The target was a KTSC domain-containing protein from Betaproteobacteria: MPPLQSNGGIANASGGAKMAIERKPIRRGGIRSAGYDRGSRILEVEFDNGSIVQHSGVGDEIARRFLASGSPASYYRDNIEDEFTARRIK

The starting design was a 94-residue minibinder: SLAEYFISQLEALEEKAYKLLDLAQAAEPEVQEDIKKLFYILVGNYLEVEKDFNENADKLSKEEQKKIKDMLDDVKASIKSILEIFEAIEAANQ

The predicted pose of the binder on its target:
């Protein structure tokens, strides 16, 4: 029997919202994976060397274009790396 | 077409680069030198494609040139990732 979710009852994340960002594999251009959290506007990028960088203030459109890019290294260099405040978290 | 030739070559190089990256990340010491030899072959093939592109870029549209340059940058970044793994292995062996 599948679990039944009531409609409209739970819209919020309780307890602090800033969960780890889920990343999707990219495996192209030196980038292992990346993910975006719309609520915090943080784009997180994991590089093949294991380093992880978060960029704050990234809008939906830039994040979507990056995650769908066929040339992610160039897109990151041209549109993200120096345009949005970076924080290395690993 | 000439653009399709470069795109096909660079897609193949990127695919091989990530296969080598996976192998290098998982490598036991006894196979590390064999993987390094395969890496040198990958780098040589990349350099040949880059040289061919530079010599023939004027035969491509501006849009084709940009796409191929972006793909060259992707492969170059992937090669750098593999080099960094071997540098880390050498550092750990000191």
């Amino acid at each position: 029997m599948p679990p039944l979710q009531s409609n409209g009852g739970i819209a919020n994340a309780s307890g602090g919202a800033k969960m780890a960002i889920e990343r999707k594999p990219i495996r192209r251009g030196g980038i292992r994976s990346a993910g975006y959290d719309r609520g915090s506007r943080i784009l997180e990028v994991e590089f093949d060397n294991g380093s992880i960088v978060q960029h704050s203030g990234v809008g939906d459109e830039i994040a979507r274009r990056f995650l769908a890019s066929g040339s992610p290294a160039s897109y990151y260099r041209d549109n993200i790396e120096d345009e949005f405040t970076a924080r290395r978290i690993k | 077409s000439l653009a399709e030739y470069f795109i096909s070559q660079l897609e193949a190089l990127e695919e091989k680069a990530y296969k080598l990256l996976d192998l290098a990340q998982a490598a036991e010491p006894e196979v590390q030198e064999d993987i390094k030899k395969l890496f040198y072959i990958l780098v040589g093939n990349y350099l040949e494609v880059e040289k061919d592109f530079n010599e023939n870029a004027d035969k491509l549209s501006k849009e084709e040139q940009k796409k191929i340059k972006d793909m060259l940058d992707d492969v170059k970044a992937s090669i750098k990732s593999i080099l960094e793994i071997f540098e880390a292995i050498e550092a750990a062996n000191q």

The site comprised target loop residues R27 to I31 and D48, together with a largely helical stretch between G70 and D78. The binder faced it with helices 1 and 3. All structures and effects described here were predicted by computer, and none was measured.

Round 1 made E14R and D22Q in helix 1. Binder E14 had rested against target R28 and hydrogen-bonded to the G29 backbone, while binder D22 had formed a salt bridge with target R27. The variant was predicted to bind far more weakly and could not be placed reliably. Removing two acids and adding a positive charge probably suited this arginine-bearing loop poorly.

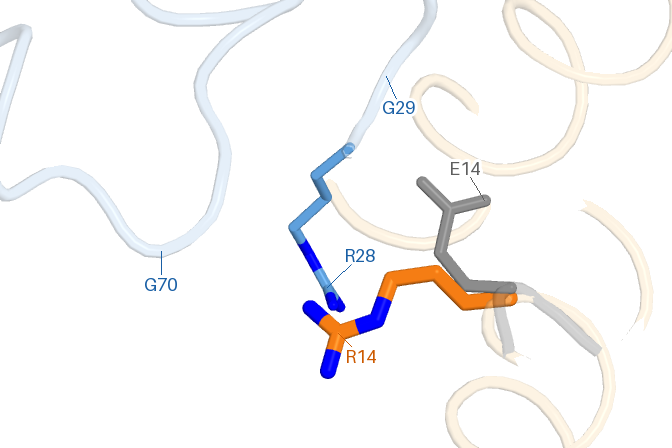
E14R is overlaid near target R28, G29 and G70, with the old side chain gray, the new one orange and the target residues blue. In every panel, a dashed line is a polar contact in that particular model; the discussion ignores those that don't recur across predictions.

Round 2 paired E14D with D70E, at a helix 3 position that had touched and hydrogen-bonded to target S74. The predicted effect was strongly negative, leaving the binder's position uncertain. Both changes preserved charge, which suggested that side-chain length mattered.

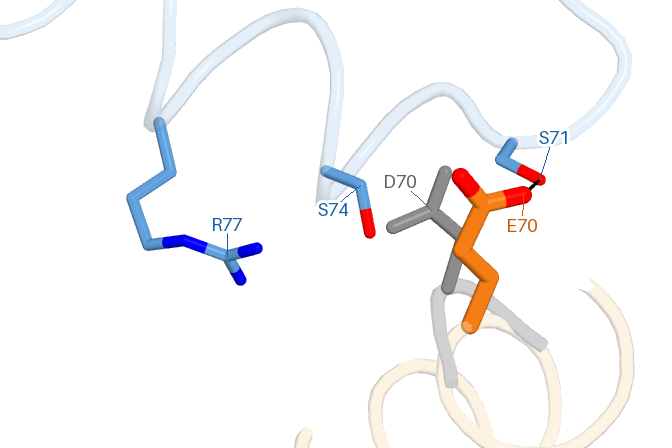
D70E is shown with target S71, S74 and R77.

Round 3 altered the same contacts with E14D and D70L. The calculation heavily disfavored the pair and found no dependable arrangement. Leucine's side chain could not hydrogen-bond to target S74, although E14D might have sufficed to cause the loss.

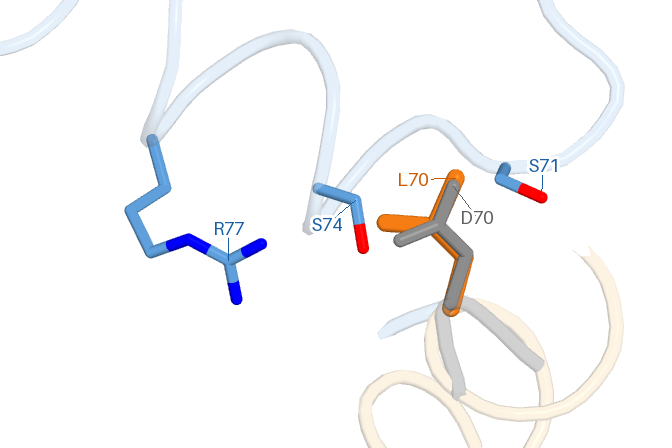
D70L is overlaid near target S71, S74 and R77.

Round 4 combined E14Q with Y18F. Binder Y18 had lain against target R27, R28 and D48, hydrogen-bonding to D48 and the backbone of R28 and G30. A much weaker binder was expected, and no clear interface emerged. The missing charge, the missing hydroxyl or both could have been responsible.

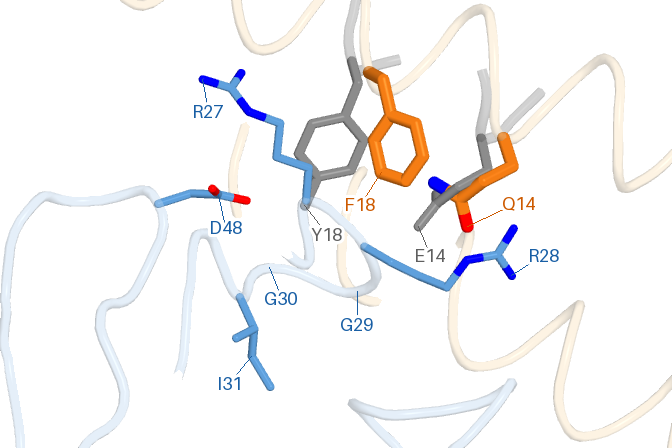
Y18F and E14Q appear with target R27 to I31 and D48.

Round 5 joined E14D to E63A, at a helix 3 position without lasting target contact. This was predicted to be very damaging, and the docking was again uncertain. Because binder E63 lay outside the interface, suspicion fell on E14D, whose shorter side chain might not have reached the target loop.

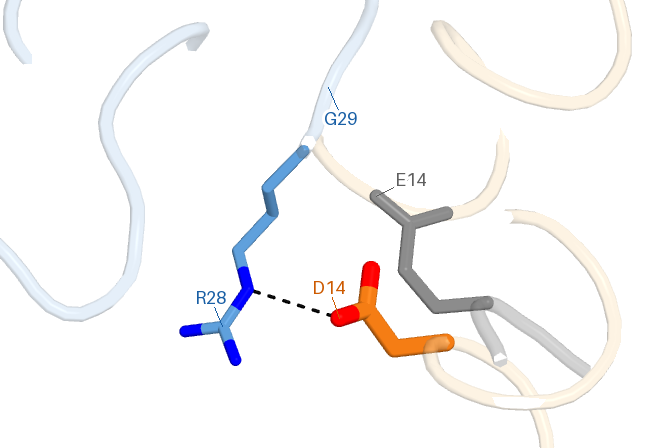
E14D is shown with target R28 and G29.

Round 6 introduced A77T and S81H in helix 3. The alanine had touched target G29, and the serine had hydrogen-bonded to target D48. The pair was predicted to be tolerated, without gain, so the starting design was retained. Threonine kept the G29 contact, whereas histidine traded target D48 for G30, perhaps an even exchange.

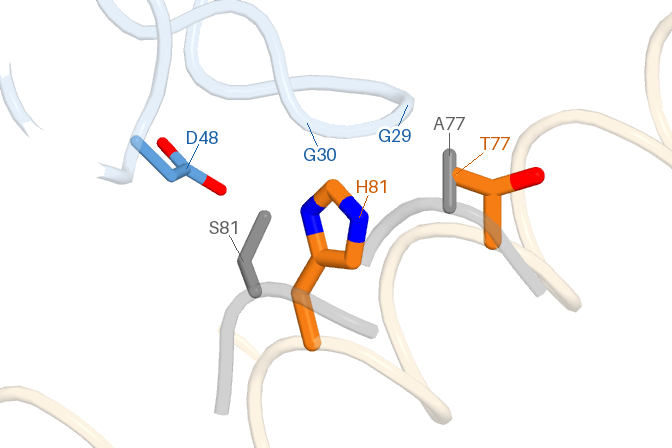
S81H and A77T appear with target G29, G30 and D48.

Round 7 tested D70S and M71Y, replacing the partner of target S74 and a neighbor that grazed target S71. Predicted binding was essentially unchanged, and neither change was kept. Serine only brushed target S71 and S74, while tyrosine settled against target R28, possibly offsetting the lost hydrogen bond.

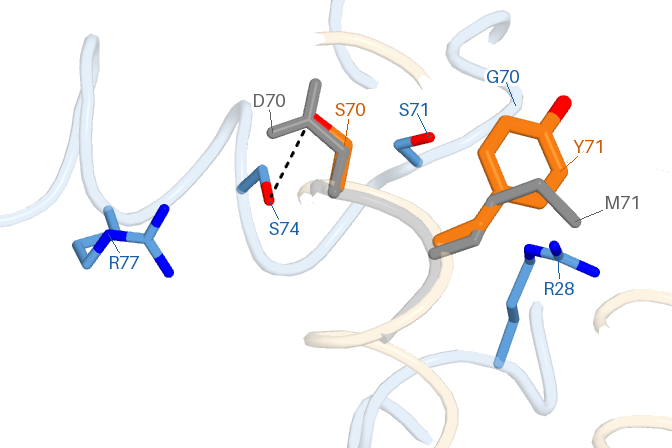
D70S and M71Y appear with target R28, G70, S71, S74 and R77.

Round 8 made M71L and A77D, where the binder had skimmed target S71 and touched target G29, respectively. The variant was predicted to bind more tightly and became the best design so far. Binder D77 kept the G29 contact and added a salt bridge to target R77, whereas the leucine made little contact. Elsewhere, binder E11 paired with target R28, and binder D74 lost contacts with target S71 and A73. The new charge pairing plausibly explained the gain, though neither change was tested alone.

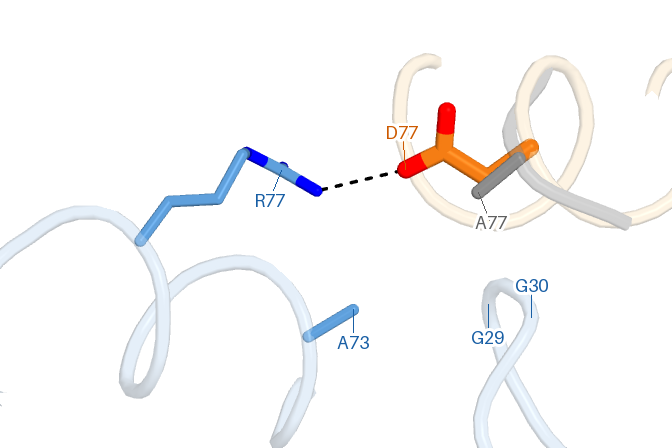
A77D is shown with target G29, G30, A73 and R77.

Round 9 applied L71A and S81A to that design. The leucine had scarcely reached target R28 and S71, while the serine still hydrogen-bonded to target D48. The predicted effect was negative, and the pair was dropped. Both alanines made only glancing contact. The lost hydrogen bond may have mattered here because alanine, unlike histidine earlier, offered little packing in return.

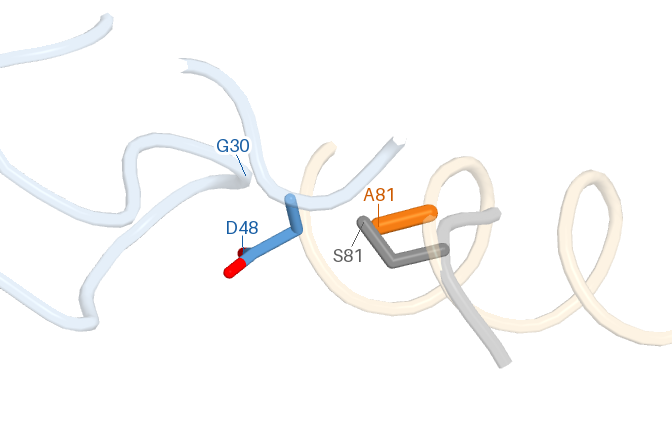
S81A is shown with target G30 and D48.

Round 10 brought E11Y and K80E. Binder E11, in helix 1, had formed a salt bridge with target R28, and binder K80, in helix 3, had no persistent target partner. The variant was expected to be a much stronger binder, and both changes were carried forward. Tyrosine lay against target R28, while the new glutamate stayed clear of the interface. Nearby, binder D74 regained contact with target S71, and binder Y18 lost its hydrogen bond to the target R28 backbone. Aromatic rings pack well against arginine, and extra negative charge might have complemented this basic site from a distance, but the two contributions could not be separated.

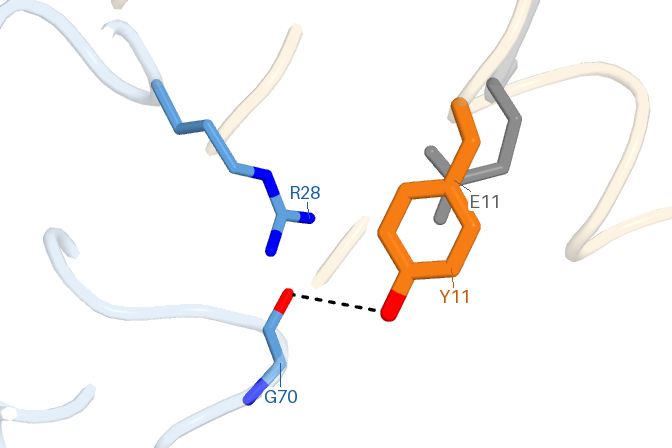
E11Y is shown with target R28 and G70.

Round 11 made E14D and D22W in the best design so far. Binder E14 now had a salt bridge to target R28 alongside its G29 hydrogen bond, and binder D22 still paired with target R27. Far weaker binding was predicted, with no trustworthy placement. Both salt bridges may have been disrupted.

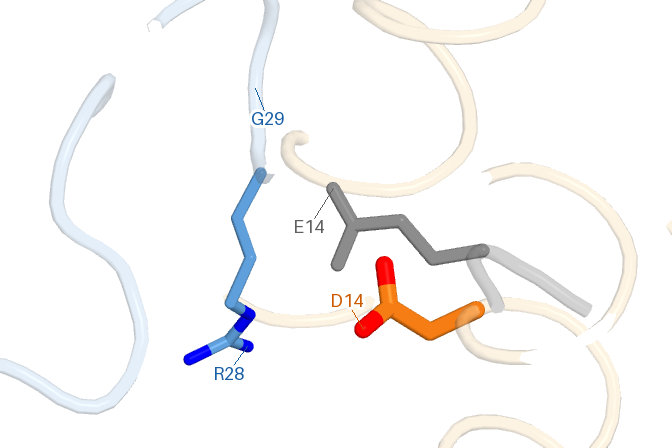
E14D is overlaid near target R28 and G29.

Round 12 changed two partners of target R28 through Y11D and E14D. The calculation strongly disfavored the variant and left its orientation unresolved. Short acids apparently could not replace the ring and the longer glutamate, despite complementing the arginine's charge.

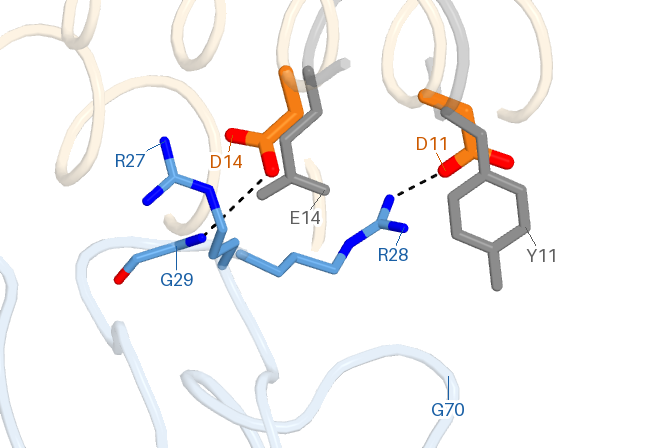
E14D and Y11D appear with target R27, R28, G29 and G70.

Round 13 combined E14W, facing the same loop, with D74W in helix 3. Binder D74 had touched target S71 and A73, hydrogen-bonding to the A73 and S74 backbone and the S74 side chain. The changes were predicted to be highly damaging. The binder docked differently, with W14 against target P25 and I26, and W74 against target K24, P25, L67 and A68. The bulky rings probably could not fit the original polar contacts.

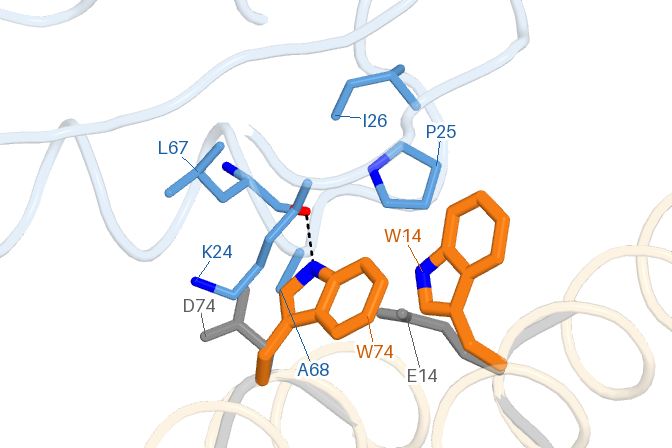
D74W and E14W are overlaid near target K24, P25, I26, L67 and A68.

Round 14 tried K67A and D74N. Binder K67 had only grazed target S71, whereas binder D74 held the hydrogen bonds just described. The predicted effect was sharply negative, and no well-defined complex resulted. D74N was the likelier cause, since backbone amides near the start of a helix, as at target A73 and S74, generally favor a negatively charged partner.

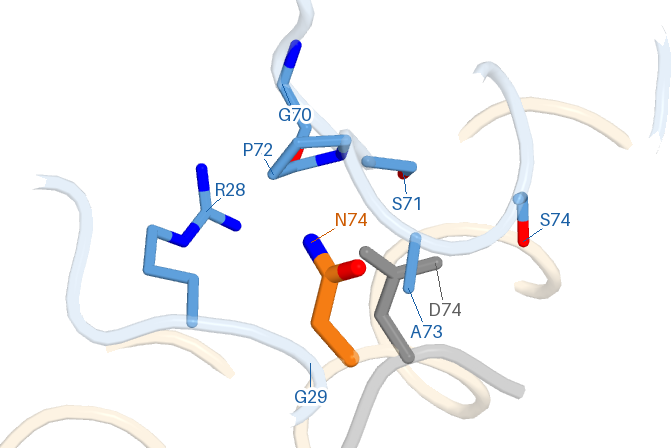
D74N is overlaid near target R28, G29 and G70 to S74.

Round 15 made D70S and D73P. Binder D70 had contacted target S74, including through a backbone hydrogen bond, but sat near the like charge of target D78. Binder D73, originally paired with target R77, by now only brushed S74. The variant was expected to be a far weaker binder. Neither new residue kept a stable target contact, and the binder shifted, losing several helix 1 contacts with target R28 and G29. Since D70S had been tolerated in round 7, distortion of helix 3 by proline seemed the better explanation.

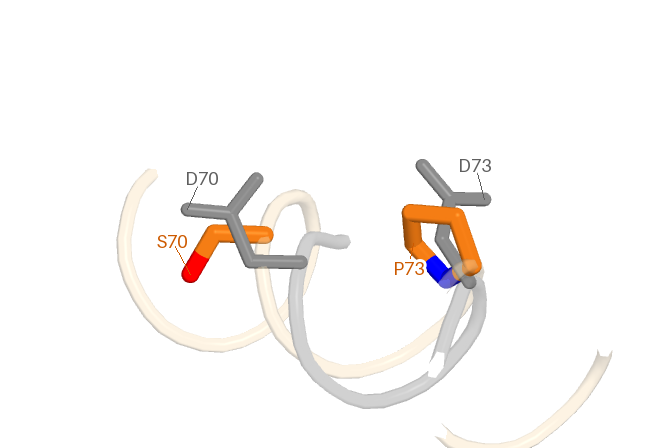
D70S and D73P are shown with the old and new binders superimposed.

Round 16 coupled D70S, again opposite target S74, with I85Y, at a helix 3 position that had rested on target D48. The variant was strongly disfavored by the calculation, and its binding mode was unclear. Crowding by the larger tyrosine was plausible, but no contacts were available to confirm it.

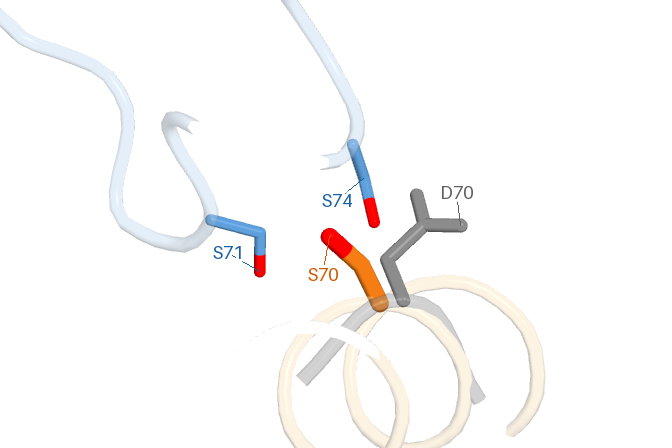
D70S is overlaid near target S71 and S74.

The best design overall came from round 10, carried E11Y, M71L, A77D and K80E, and was predicted to bind far more tightly than the starting design, through a confidently modelled interface: SLAEYFISQLYALEEKAYKLLDLAQAAEPEVQEDIKKLFYILVGNYLEVEKDFNENADKLSKEEQKKIKDLLDDVKDSIESILEIFEAIEAANQ

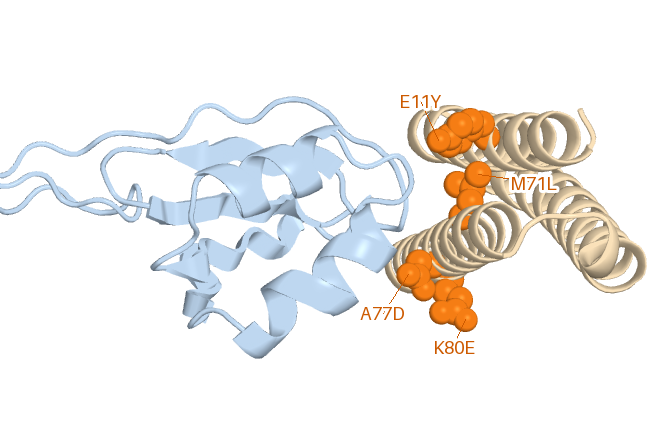
The final complex is shown with the target pale blue, the binder pale orange and the changed side chains as orange spheres.

The predictions favored an acidic binder face supported by aromatic packing. On helix 1, this meant tyrosine at 11 against target R28, glutamate at 14 reaching R28 and the G29 backbone, tyrosine at 18 linking that loop to target D48, and aspartate at 22 opposite target R27. On helix 3, it meant aspartate at 74 for target A73 and S74, aspartate at 77 for target R77, serine at 78 for the target G29 backbone, and serine at 81 and isoleucine at 85 beside target D48.

Because changes came in pairs, individual preferences remained inferences. The most consistent was to keep binder E14, since every variant replacing it was strongly disfavored, even with aspartate. The predictions also argued against neutral or bulky replacements for binder D74, proline within helix 3, and possibly alanine at 81 or a large ring at 85.